# Side-chain changes in a minibinder against a DUF1311 domain-containing protein

A tryptophan, set among leucines and charged residues, marked the binding site on the target, a DUF1311 domain-containing protein from Gammaproteobacteria. The site spanned a helical face and an N-terminal loop, and the binder was a 69-residue minibinder. Every structure and binding outcome described here was predicted by computation, and none was measured.

Target sequence: MTAFGKTVNDNAICNLPSAMCKLEADLLAADKELNKTYQSILQKNASGGFDDSYVSKGEIRKTLIQSQRAWLLFWDENCKAYYTLNSGGAQRNEAKMECQIDMLQERIQYLKKVYL

Starting binder, the initial parent sequence: SANEIAQAYVDGEILEADPDLARRTASEMSPEDLRHWALQFRLKAQRNGGRLPPPQRELYDALKRLIQQ

Computed backbone of the complex, before any changes:
């Protein structure tokens, strides 16, 4: 057990109509896929997949980490802004989830295109 | 507001456990907002090996109790 907390109980908390549960599941799945894609790129770099480059493995890793960290900050702020814009709407939570999903999928496609 | 406090929790800005604040914050939320913030904590946990720091876990647990009642 770490000093930062206990394991989150993953029991389903979705007791509402299945369309909302699907959006929640899609969001969690897209987040997992982004991390998987990101980790695949780190592994490719470590295994020599970019050794034809004039830059070191260390510089490739550093710039990837920095870009991903900046992107996650942007993703978070961008979808918060969209949530704020929709605060009077009946579907603001769905709108935020769709923003989060769409941006995650676009980032996945970009990372795969550029690095893989 | 409750949403602003919840965002501060998610961002890791609440460094000390405060069960009273967590409970009050959750109690001020609509059913839709309860689900929204619980999902944001699940995203955080998913990126952190399935775990949340104690302040975030306190609010998450309060949200879950209200969703499941």
């Amino acid at each position: 057990m770490t000093a930062f907390g206990k394991t989150v109980n993953d029991n389903a908390i979705c007791n509402l109509p299945s369309a909302m549960c699907k959006l929640e599941a899609d969001l969690l799945a897209a987040d997992k896929e982004l991390n998987k894609t990101y980790q695949s790129i780190l592994q490719k770099n470590a295994s020599g997949g970019f050794d034809d480059s004039y830059v070191s493995k260390g510089e490739i890793r550093k710039t990837l980490i920095q870009s991903q960290r900046a992107w996650l900050l942007f993703w978070d702020e961008n979808c918060k802004a969209y949530y704020t814009l929709n605060s009077g709407g009946a579907q603001r939570n769905e709108a935020k989830m769709e923003c989060q999903i769409d941006m995650l999928q676009e980032r996945i496609q970009y990372l795969k295109k550029v690095y893989l | 507001s409750a949403n602003e406090i919840a965002q501060a929790y998610v961002d890791g800005e609440i460094l000390e456990a405060d069960p009273d604040l967590a409970r009050r914050t959750a109690s001020e939320m609509s059913p839709e907002d309860l689900r929204h913030w619980a999902l944001q904590f699940r995203l955080k946990a998913q990126r952190n090996g399935g775990r949340l720091p104690p302040p975030q876990r306190e609010l998450y647990d309060a949200l879950k109790r209200l969703i499941q009642q």

1. With E32H and H36V, predicted binding was reduced. In the binder's third helix, E32 had made a backbone hydrogen bond with target N93, while H36 lay against target N93 and K96. The variant could not be placed reliably, and the effects of the two changes could not be separated.

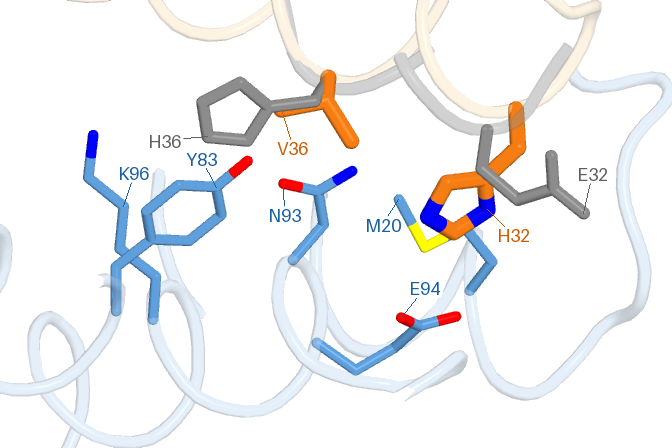
E32H and H36V near target N93, E94 and K96, with old side chains gray, new ones orange and target residues blue. Dashes in these pictures mark polar contacts in a single prediction; the description keeps to bonds found in a majority of the models.

2. R35K and R47W were computed to be unfavorable. Both third-helix arginines had formed salt bridges, R35 with target E24 and R47 with target D31. No dependable complex emerged, but tryptophan cannot supply the positive charge that had paired with D31, a plausible cost.

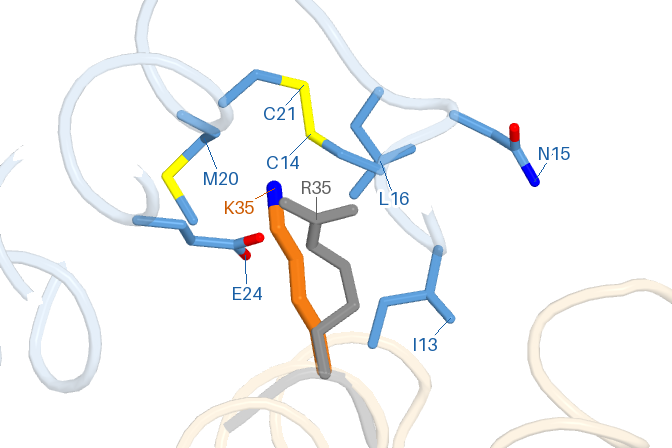
R35K laid onto the parent's pose, beside target C14, L16 and E24.

3. D33I and R57I left predicted binding essentially unchanged, and the parent sequence was retained. Binder position 33 lost its salt bridge to target R92, while position 57, in the fourth helix, exchanged a hydrogen bond to the target K6 backbone for packing. New contacts, including a hydrogen bond from binder Y60 to target D10, may have offset the losses.

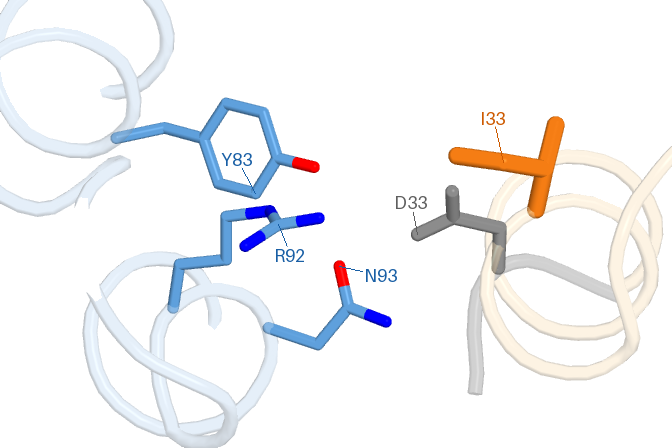
D33I with target Y83, R92 and N93.

4. The variant carrying R35L and L39R was predicted to bind worse. Binder R35 had paired with target E24, and L39 had rested against target E24, L27, L28 and M97. The new arrangement was uncertain; losing the salt bridge or bringing a charge into largely nonpolar surroundings could have been responsible.

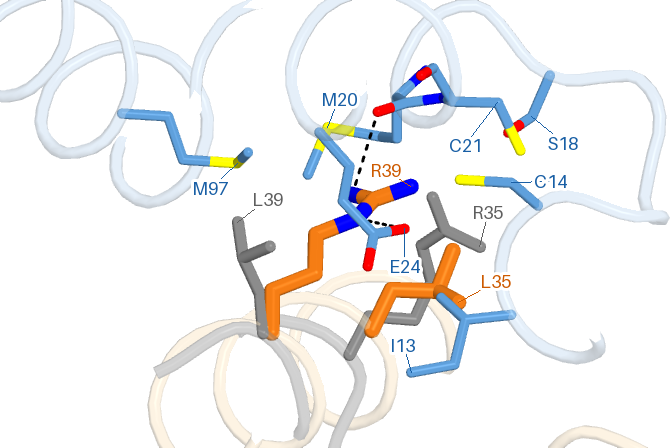
R35L and L39R near target C14, M20, E24 and M97.

5. Q46R and P53L made the design less likely to bind, by the model. Binder Q46, in the third helix, had hydrogen-bonded to target D31 and the backbone of target L28, whereas loop residue P53 had no stable contact. Arginine may have been too long to reproduce those bonds, or losing proline may have loosened the loop, but no reliable structure distinguished these explanations.

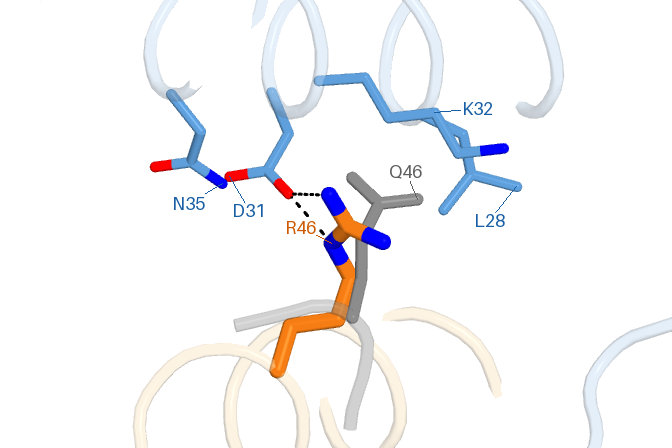
Q46R beside target L28, D31 and K32.

6. After R51Y and L52M, predicted binding was about the same, and neither change was kept. In the binder's loop, Y51 settled against target G5, and M52 preserved leucine's contact with target V8. That nonpolar contact apparently accommodated either side chain.

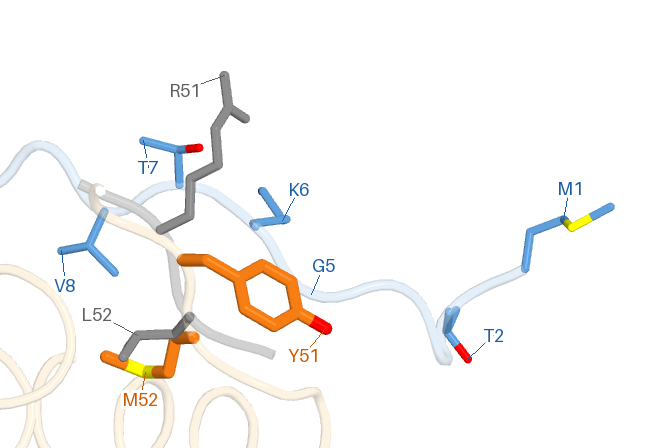
R51Y and L52M along target G5, K6 and V8.

7. G50M together with R57P reduced predicted binding. Binder G50 had only grazed target V8, and R57 had hydrogen-bonded to the target K6 backbone. The variant's placement was unresolved. Backbone strain was possible at either position, since glycine permits unusual loop angles and proline can disrupt a helix.

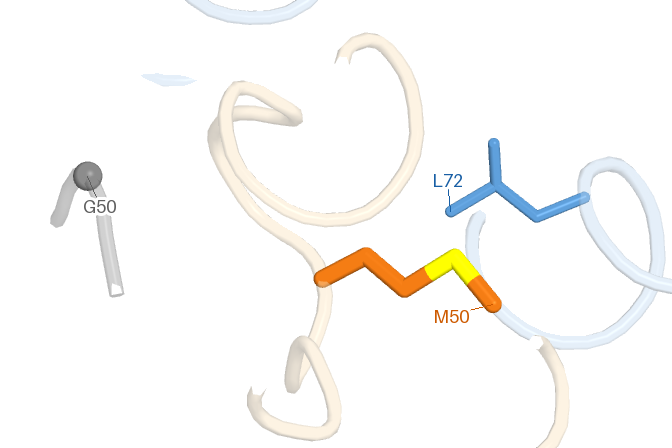
G50M superimposed on the parent's pose, with target L72.

8. L39G and R57M improved predicted binding, and this variant became the parent sequence. Binder M57 lay against target K6 and V8, replacing a hydrogen bond with packing suited to a flexible, nonpolar side chain. G39 gave up nearly all of leucine's contacts, while binder Q7 gained a hydrogen bond to target K96 and binder W37 met target Y83. The interface may have settled differently, but neither change could be credited alone.

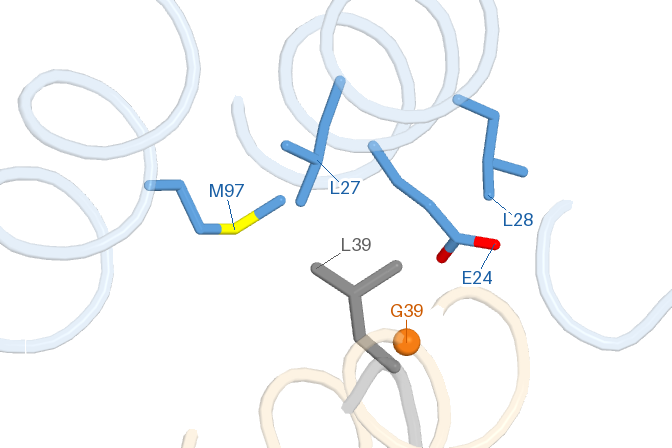
L39G opposite target E24, L27, L28 and M97.

9. R42L and Q46R were computed to be strongly unfavorable. Binder R42 had formed a salt bridge with target E24 and leaned on target D10 and I13, an acidic neighborhood probably ill suited to leucine. The hydrogen-bonding glutamine at binder position 46 was also removed, and the model found no convincing complex.

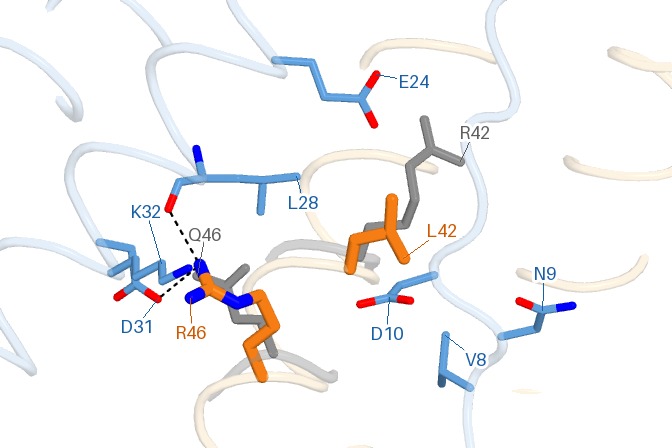
R42L and Q46R with target D10, E24, L28 and D31.

10. With L43P and Q68N, the design was predicted to bind far worse. Binder L43 had nestled among target L27, L28, D31 and W75, whereas Q68 made no persistent contact. Although the resulting geometry was uncertain, proline probably both removed this packing and distorted the third helix.

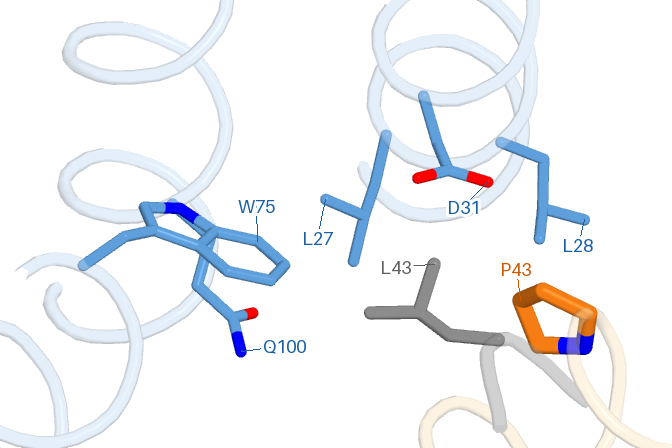
L43P laid onto the parent's pose, among target L27, L28, D31 and W75.

11. Q46R, now paired with P54E, greatly reduced predicted binding. Binder P54 had merely brushed target F4 and G5, while Q46 had hydrogen-bonded to target L28 and D31. Again the binder had no reliable placement. Every variant containing Q46R had fared poorly, which implicated that change without isolating it.

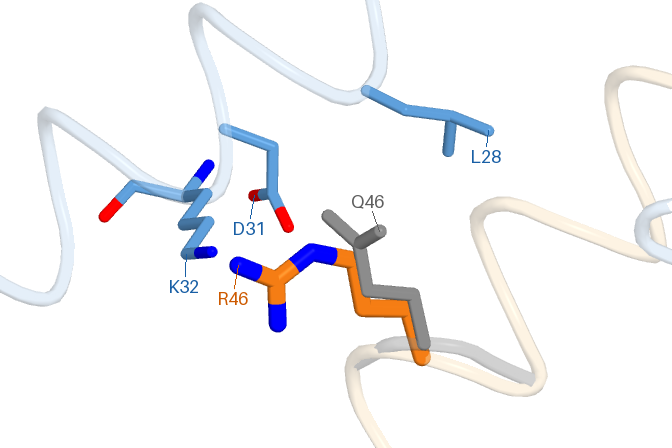
Q46R near target L28, D31 and K32.

12. D33E and L52V lowered the modelled likelihood of binding. Binder V52 kept both the backbone hydrogen bond with target K6 and the packing against target V8. E33, despite retaining its charge, lost the salt bridge to target R92 and the hydrogen bond to target N93. This may have contributed, although round 3 had tolerated losing that salt bridge.

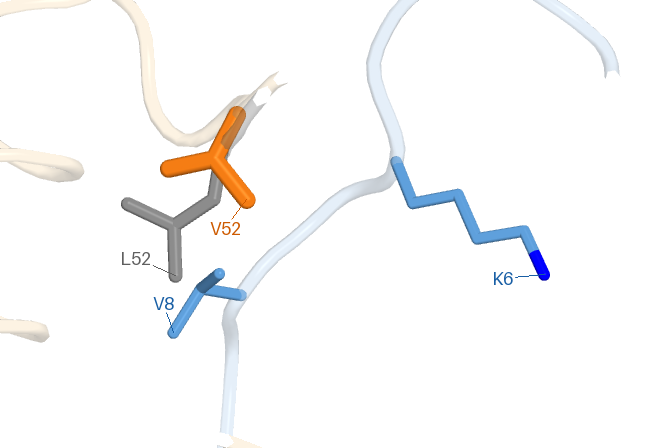
L52V beside target K6 and V8.

13. For L52I with Y60D, predicted binding was sharply reduced. Binder L52 and Y60 had both rested on target V8, and Y60 had hydrogen-bonded to target D10. No trustworthy complex was obtained, but aspartate would remove the aromatic packing and could repel D10. A cost from isoleucine's different branching was also possible.

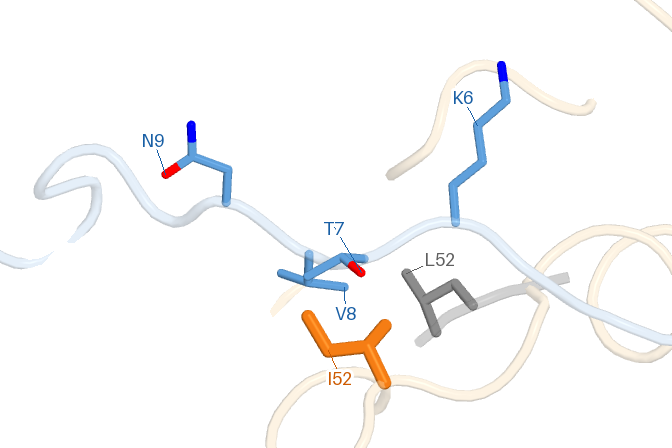
L52I superimposed on the parent's pose, along target K6, T7 and V8.

14. G39I and R51E were computed to be favorable, and both entered the parent sequence. Binder I39 reached target M20, E24 and M97, plausibly filling space left by glycine, while E51 lay against target G5 and K6 as arginine had. Binder R42 also gained a salt bridge to target D10 and a hydrogen bond to the target N11 backbone. The share of each change remained unknown.

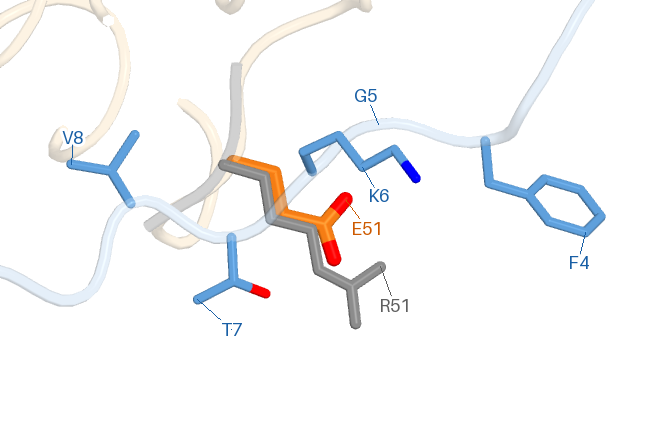
R51E alongside target G5, K6 and V8.

15. With E32N and R35F, the design was predicted to bind better and became the parent sequence. Binder E32 and R35 had by then made only glancing contacts. N32 hydrogen-bonded to target N93 and E94, and F35 packed against target C14 and L16. A neutral amide beside an acid and a ring against nonpolar residues were both plausible contributors.

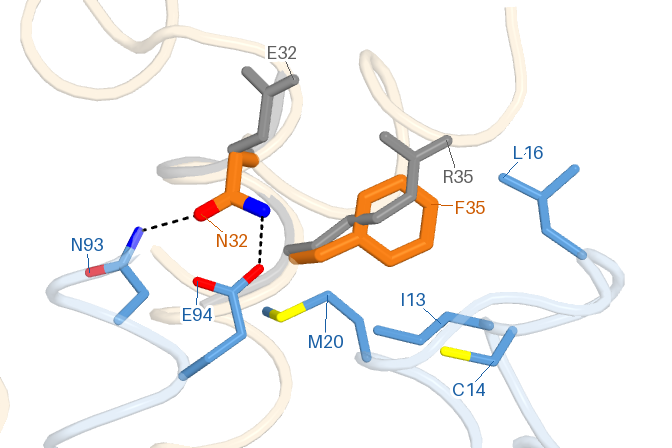
E32N and R35F with target C14, L16, N93 and E94.

16. N32A and R47M made binding much less likely, by the model. Alanine lacked the amide that had engaged target N93 and E94, and methionine lacked the charge that had paired with target D31. The variant could not be positioned with confidence, so either loss might have mattered.

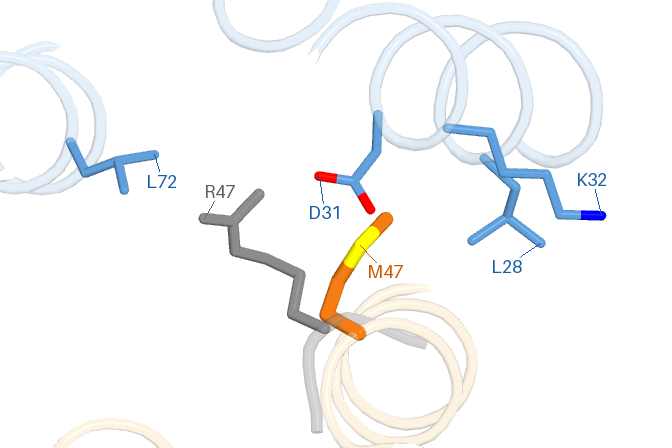
R47M laid onto the parent's pose, near target D31 and L72.

The best design came from round 15 and was predicted to bind far better than the start, with a confidently modelled interface. Its net changes were E32N, R35F, L39I, R51E and R57M.

Final binder: SANEIAQAYVDGEILEADPDLARRTASEMSPNDLFHWAIQFRLKAQRNGGELPPPQMELYDALKRLIQQ

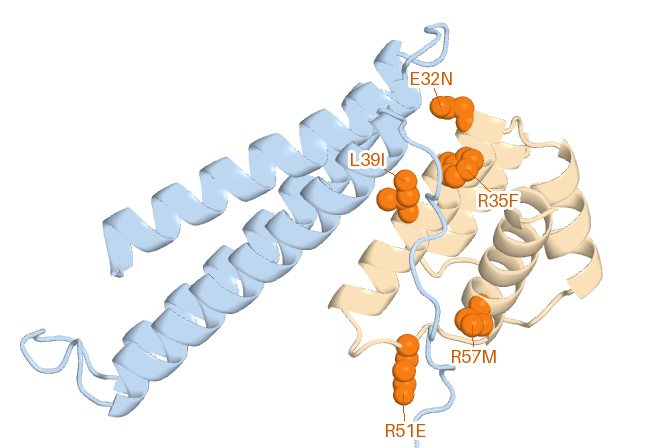
The final complex, with the target pale blue, the binder pale orange and side chains differing from the start shown as orange spheres.

Overall, the predictions favored a third helix combining nonpolar packing with well-placed polar groups. Binder F35, I39 and L43 covered the target's hydrophobic patches around L16, M97 and W75, respectively, although position 39 also tolerated glycine. Arginines at binder positions 42 and 47 met target acids D10, E24 and D31, aspartate at 33 met target R92, and amides at 32 and 46 supplied hydrogen bonds. Along the target's N-terminal loop, the favored binder had glycine at 50, leucine or methionine at 52, methionine at 57 and tyrosine at 60. Although changes were tested only in pairs, the predictions argued against proline at 43 or 57, arginine at 39 or 46, aspartate at 60, and loss of the positive charge at 42 or 47.